# A two-helix minibinder on a TerB family tellurite resistance protein from *Spirosoma*

## The starting design and its seat

The target is a TerB family tellurite resistance protein from *Spirosoma*, possibly one domain of it. The binder is a 93-residue minibinder. Every structure and every binding outcome below is computed from predicted complexes; nothing has been measured.

Target sequence: MYSPEISLGFGSIVYALSKLDGHVQKEETQIAQFLLSEGPHSALALSGYFLRESVQESAEDAYAFGMRRLIDKRAELTERTKRRFVTILLRVARSHEGMSPAELLFIRTFWRDIQPL

Starting binder sequence: MSKKKDDDDEDDDDDKIIKKELKKKIKKLIKLLDKTFEELDELETEYEEAKKKGKNSEKAKELKKKIVKVIIKIDKIETKLEKAKEELKELKD

Structure prediction before any mutation:
């Protein structure tokens, strides 16, 4: 599948989505853990998420870190993988209530950033 | 669940029919999801072209609304797909 670096980076991006409001909700953490555990190199993806949660990294810094990992390994990103990443973000965004405008903008921004890679 | 009431009774035959229908539904939903992502790509490309002519133009505003609706549609399709997959997983072979 894809390399561990992509899994680490995507875990960081899922955290960034969860952190948008300044506070990660329990429901978002639970669905993020479930969905990241289904992917390749799940231990690294979970580390990308939970280490940042433990130190309360900003959403902006987590997004930049995650996107750098994806850009560095962009040759491994298939269209199927890019689309799967978007659907995971959508499921996390609506985990405890409907998707907020900020979350929708985040996911659109992610698609615009990842699609040309 | 602890245990079935009966081994290999009429429920197995019904499960096979329902399982086949769910597999067909899943295949159709995957195709629809792919087409919807293609629509999103096309709309984002059109938006970038319209934005060159004025980011607050009437065309750019219309395209942004369509993009939001397509992202919401992707979410709805994914929800139906995950539900169908869960239902399939719950059926016995």
């Amino acid at each position: 599948m894809y390399s561990p670096e992509i899994s680490l980076g995507f875990g960081s991006i899922v955290y960034a989505l969860s952190k948008l409001d300044g506070h990660v909700q329990k429901e978002e953490t639970q669905i993020a853990q479930f969905l990241l555990s289904e992917g390749p190199h799940s231990a690294l993806a979970l580390s990308g998420y939970f280490l940042r949660e433990s130190v309360q990294e900003s959403a902006e810094d987590a997004y930049a870190f995650g996107m750098r990992r994806l850009i560095d390994k962009r040759a491994e990103l298939t269209e199927r993988t890019k689309r799967r990443f978007v659907t995971i973000l959508l499921r996390v965004a609506r985990s405890h209530e409907g998707m907020s405008p900020a979350e929708l903008l985040f996911i659109r921004t992610f698609w615009r950033d990842i699609q040309p890679l | 669940m602890s245990k079935k009431k009966d081994d290999d009774d009429e429920d197995d035959d019904d499960d096979k029919i329902i399982k086949k229908e769910l597999k067909k539904k899943i295949k159709k939903l995957i195709k629809l999801l792919d087409k919807t992502f293609e629509e999103l790509d096309e709309l984002e490309t059109e938006y970038e072209e319209a934005k060159k002519k004025g980011k607050n133009s009437e065309k750019a505003k219309e395209l942004k609304k369509k993009i939001v609706k397509v992202i919401i549609k992707i979410d709805k399709i994914e929800t139906k797909l995950e539900k169908a997959k869960e239902e399939l997983k719950e059926l016995k072979d």

Two binder helices lie against a helical face of the target that is rich in arginine. On helix 1, D34 pairs with the target's R83, F37 and L40 rest against its W111, and E44 and E48 form salt bridges near its R108 and R112. On helix 2, I67, V68, I71 and I72 cover the target's L104 and R108, while D75, E78 and E82 face its R84, R91 and R94. Some like charges also meet: the binder's D41 lies close to the target's E79, and K51 and K64 lie near R112 and R108. Each step below is compared with the baseline, the best design so far.

## Around R108 and R112

The first step is I67Y, on helix 2, where the isoleucine packs against the target's R108. The short version for I67Y: likely much worse binding. The baseline stays. The model no longer places the binder with confidence, so no new contacts can be read. Tyrosine is larger and more polar than isoleucine, and probably does not fit here.

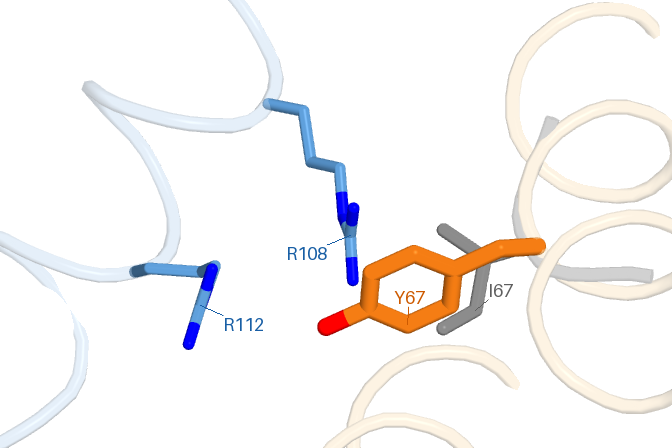
Close-up of I67Y laid onto the earlier design's pose, with the old side chain gray, the new one orange, and the target's R108 and R112 blue. Each close-up shows one of several predicted models, with close polar atoms joined by dashes; only those that persist from model to model count as bonds in the text.

Next comes E48Q, on helix 1, where the glutamate forms a salt bridge with the target's R112. Scored against the baseline, the E48Q variant is judged a far weaker binder by the prediction, and it is dropped. Its pose is too uncertain to interpret. Glutamine is nearly the same size but uncharged, so the missing negative charge opposite an arginine is the likely reason.

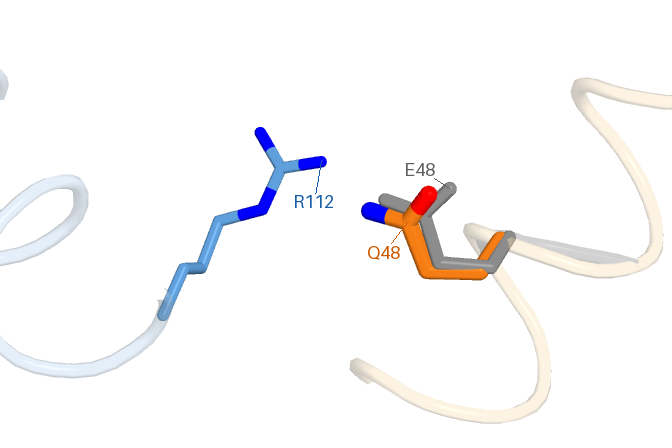
Close-up of E48Q laid onto the earlier design's pose, with the target's R112.

## Facing E79 and W111

D41K reverses a charge on helix 1. The aspartate hydrogen-bonds and packs with the target's W111 and Q115, but sits close to the negative E79. As for D41K, the binder ends up binding better, by prediction, and this variant becomes the baseline. K41 makes only light contact with E79, W111 and Q115, while the binder's E38 now pairs with the target's R83. Relief of the repulsion at E79 probably matters more than the contacts given up.

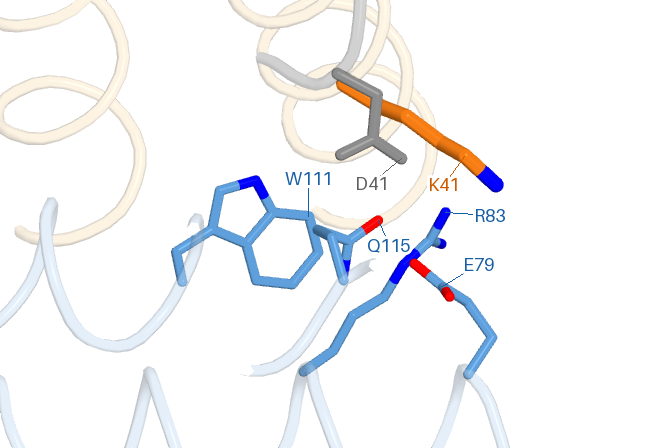
Close-up of D41K, with the target's E79, R83, W111 and Q115.

## Facing R83, R91 and R94

D75A is on helix 2, where the aspartate packs on the target's L90 and forms a salt bridge with R94. In terms of binding, D75A is predicted to be a large step backward from the baseline, which is kept. No reliable pose emerges. Alanine can offer R94 no charge, which likely accounts for the loss.

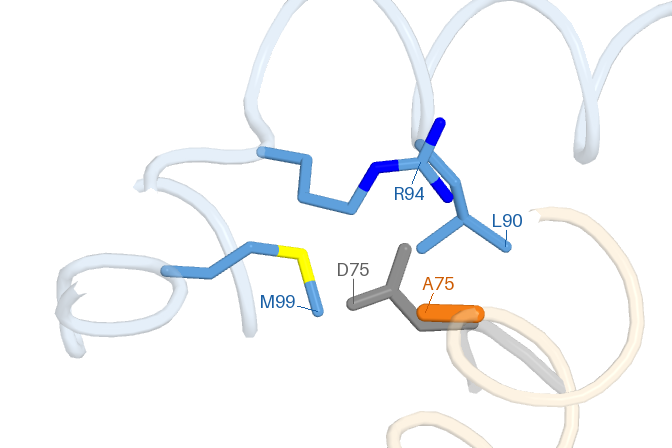
Close-up of D75A, with the target's L90, R94 and M99.

The next step makes four replacements at once. On helix 1, D34E and E38P alter two acids that both pair with the target's R83, and Y47R alters a tyrosine lightly touching R108 and R112. On helix 2, T79K replaces a threonine hydrogen-bonded to R94. Seemingly, this variant's affinity for the target is far lower than the baseline's, which stands. The placement is again too doubtful to show contacts. Y47R and T79K both bring positive charge towards arginines, a plausible handicap, but the four effects cannot be separated.

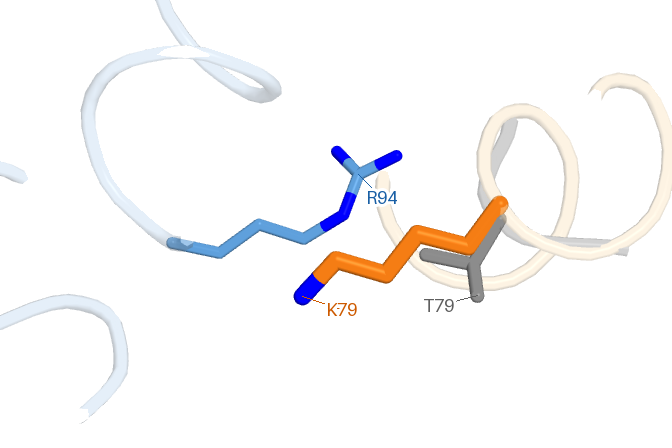
Close-up of T79K laid onto the earlier design's pose, with the target's R94.

E78D shortens an acid on helix 2. In the current baseline, E78 packs on the target's T87. Let's talk about E78D: it is predicted to help binding, and it is carried forward. D78 forms salt bridges with both R91 and R94, although the binder's E48 loses its salt bridge with R112. Both residues are acids, so the shorter reach of aspartate seems to suit this spot.

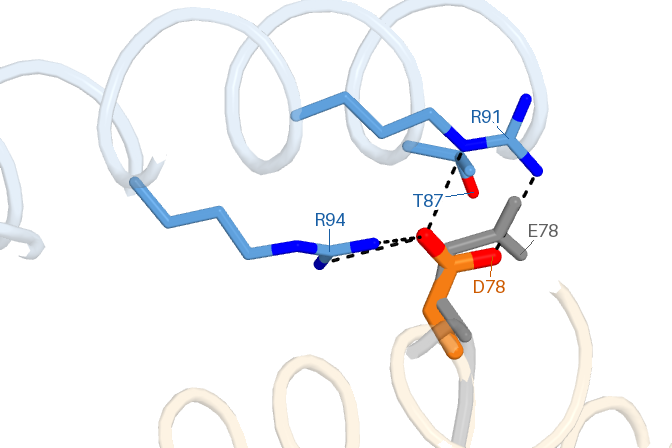
Close-up of E78D, with the target's T87, R91 and R94.

## The R108 patch and the greasy centre

Y47H returns to helix 1, where the tyrosine only grazes the target's R108. The short version for Y47H: likely better binding, and a new baseline. H47 hydrogen-bonds to R108. A smaller, polar ring appears to suit the arginine better than the bulkier tyrosine.

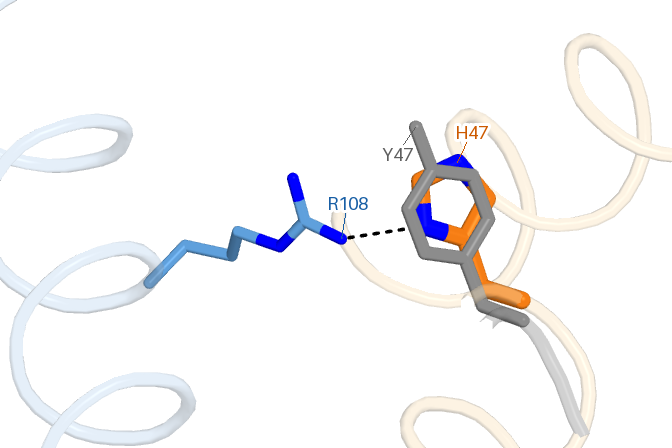
Close-up of Y47H, with the target's R108.

I71L exchanges one greasy side chain for another on helix 2, where I71 packs on the target's L104 and R108. Scored against the baseline, the I71L variant is judged equivalent in predicted binding, and it is not adopted. L71 keeps R108 but loses L104. Elsewhere, F37 gains contact with the target's T87 while D78 loses its salt bridge with R91. The two residues are alike in size and greasiness, which probably explains the small effect.

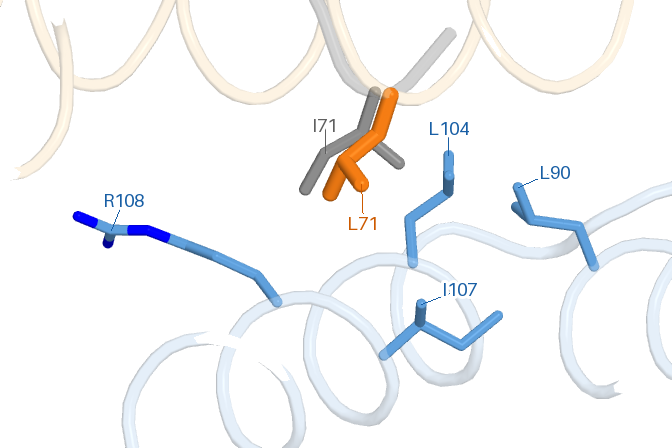
Close-up of I71L, with the target's L90, L104, I107 and R108.

L40I makes a similar exchange on helix 1, where L40 packs on the target's W111. As for L40I, the binder ends up binding worse, according to the prediction, and the baseline is unchanged. I40 still packs on W111, and F37 and D78 even gain contact with T87. The contacts do not explain the loss; the different shape of isoleucine may be at fault.

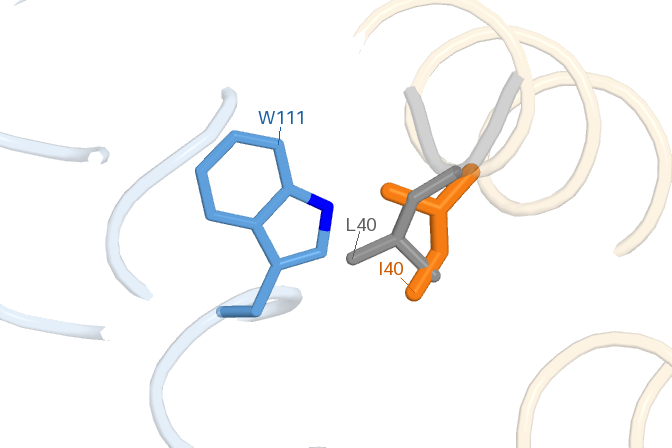
Close-up of L40I, with the target's W111.

## Acids on both helices

Four replacements come together here. E38S removes an acid paired with the target's R83, and E44K reverses one that bridges to R108 and packs on W111 and R112. D78E lengthens the partner of R91 and R94, and E82Y replaces an acid bridged to R91. In terms of binding, the set is a large step backward from the baseline in the prediction, and it is rejected. The binder moves to another site: K44 hydrogen-bonds to the backbone of the target's S54, and Y82 packs on P4 and H41. Weaker charge pairing with the arginines may have loosened the original seat, though no single replacement can be blamed.

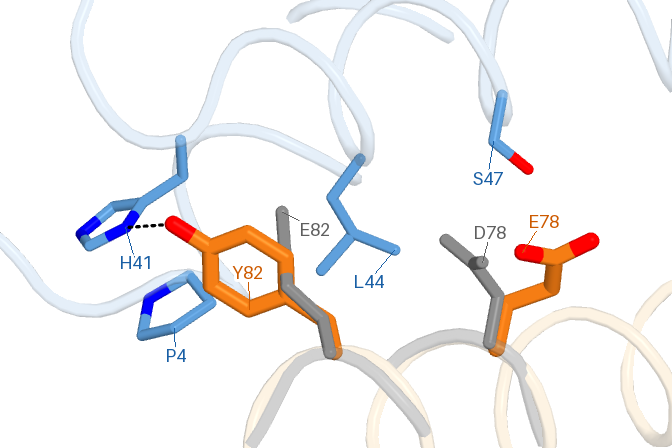
Close-up of E82Y and D78E, the old binder laid onto the new pose, with the target's P4, H41, L44 and S47.

Another group changes E38G and E44D on helix 1, and I71M and E82N on helix 2. The old residues pair with R83 (E38), R108 (E44) and R91 (E82), while I71 packs on L104 and R108, all in the target. Seemingly, the variant's affinity for the target is far lower than the baseline's, which remains. D44 still bridges to R108 and R112, and M71 still covers L104 and R108. G38 touches nothing steadily, however, and N82 only brushes R91. The loss of two negative charges facing arginines is a reasonable suspect, but the group does not isolate it.

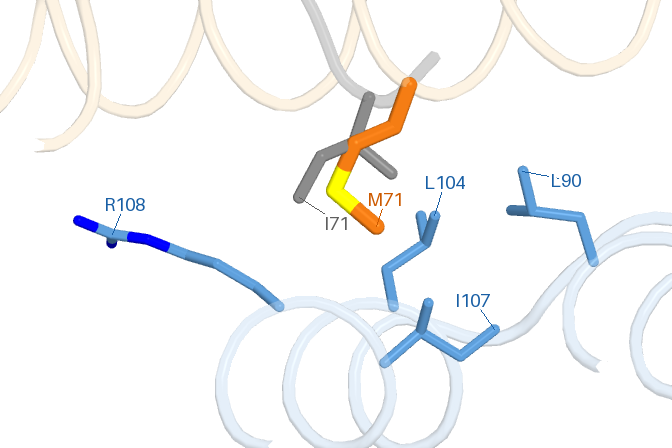
Close-up of I71M, with the target's L90, L104, I107 and R108.

The next group is I18T and E38D on helix 1, with L81V and K85E on helix 2. Only E38 has a steady target contact beforehand, its salt bridge with R83. Let's talk about this set: it is predicted to help binding, and it becomes the baseline. D38 keeps the bridge to R83, and E85 forms a new one with R91, while E82 loses its own. T18 still touches nothing, and V81 only skims R91. Swapping a positive for a negative charge near R91 may help, but the credit belongs to the group.

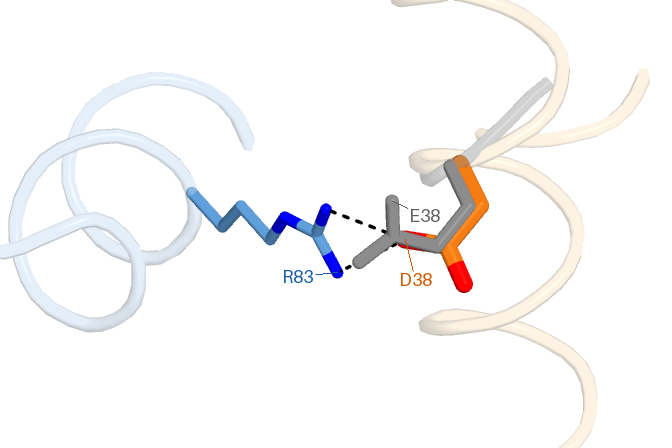
Close-up of E38D, with the target's R83.

## Across the whole interface

This step combines D34N, L40K and E44D on helix 1 with I74V on helix 2. D34 pairs with the target's R83, L40 packs on W111, E44 bridges to R108 and R112, and I74 lightly touches L90. The short version for this set: likely much worse binding, so the baseline holds. No trustworthy pose results. D34N gives up a charge and L40K puts one in a greasy contact; either could contribute.

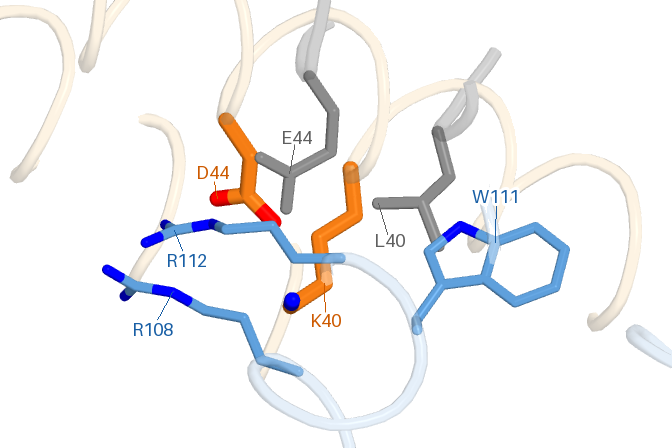
Close-up of E44D and L40K, with the target's R108, W111 and R112.

K89R sits on helix 2, where the lysine lightly touches the target's F34 and E38. Scored against the baseline, the K89R variant is judged equivalent in predicted binding, and it is not carried forward. R89 packs on F34. The positive charge is unchanged, in keeping with the flat result.

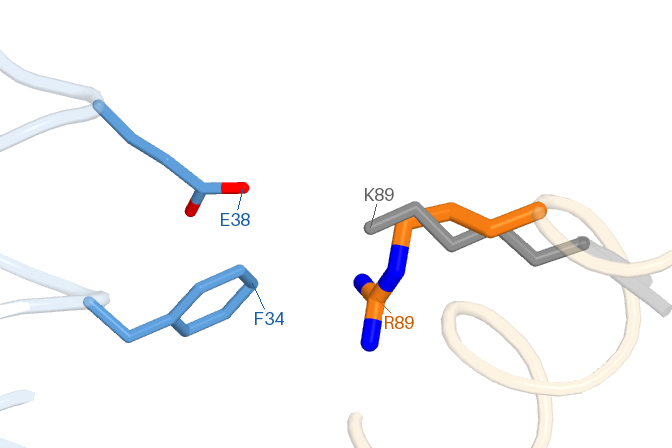
Close-up of K89R, with the target's F34 and E38.

D38N and E44K on helix 1 join I72M and E85R on helix 2. The old residues pair with R83 (D38), R108 and R112 (E44) and R91 (E85), and I72 packs on L104, all in the target. As for this set, the binder ends up binding far worse, by prediction, and the baseline stays. The pose shifts, leaving K44 against the target's H41 and L44 and the other three without steady contact. Three acids facing arginines are lost, a likely but unseparated cause.

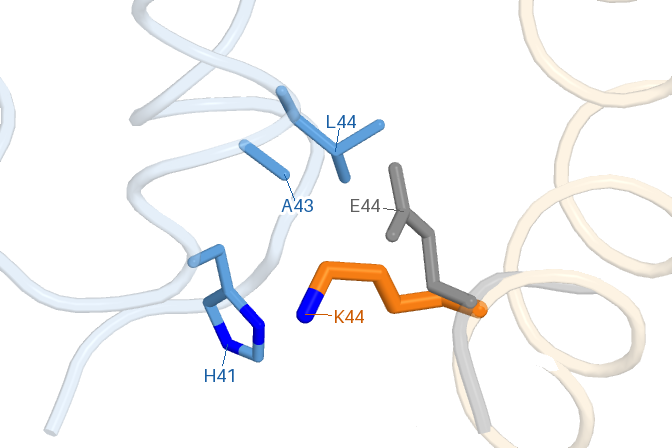
Close-up of E44K, the old binder laid onto the new pose, with the target's H41, A43 and L44.

L33F and E44D on helix 1 are combined with I72K and E85R on helix 2. L33 lightly touches the target's T87; the other three hold the contacts just described. In terms of binding, this set is predicted to be a step backward from the baseline, which is retained. The binder again settles elsewhere: F33 packs on the target's R69, D44 hydrogen-bonds to H41, K72 packs on L51, and R85 has no steady contact. Positive charges at 72 and 85 probably suit the arginine-rich face poorly, though the group leaves this unproven.

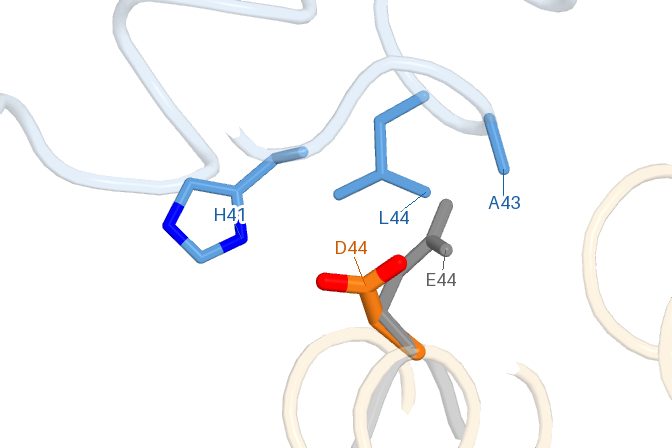
Close-up of E44D, the old binder laid onto the new pose, with the target's H41, A43 and L44.

## The best design

The best design overall is the baseline set by I18T, E38D, L81V and K85E, which also carries D41K, E78D and Y47H. It is predicted to bind far better than the starting design.

Final binder sequence: MSKKKDDDDEDDDDDKITKKELKKKIKKLIKLLDKTFDELKELETEHEEAKKKGKNSEKAKELKKKIVKVIIKIDKIDTKVEKAEEELKELKD

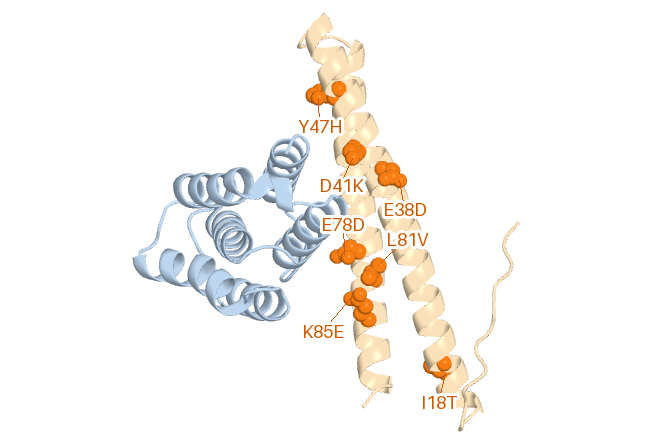
The whole final complex, target pale blue and binder pale orange, with the side chains that differ from the start as orange spheres.

## What this target wants from a binder

The predictions favor acids facing the target's arginines. The clearest cases are E48 near R112 and D75 near R94, where single replacements by uncharged residues are costly. At 78, aspartate is preferred to glutamate. Acids at 34 and 38 (R83), 44 (R108 and R112) and 85 (R91) look valuable too, but their evidence comes only from grouped replacements. Opposite E79 the preference flips, and lysine at 41 beats aspartate.

Between the charges, the target favors greasy side chains of the right shape. Isoleucine at 67 is preferred to tyrosine, and leucine at 40 to isoleucine, while 71 accepts either isoleucine or leucine. Isoleucine at 72 is best left alone, since its replacements appear only in losing groups. At 47, histidine is favored over tyrosine beside R108.

What to avoid is stripping acids from the arginine-facing positions, adding positive charge there, or forcing a bulky ring in at 67.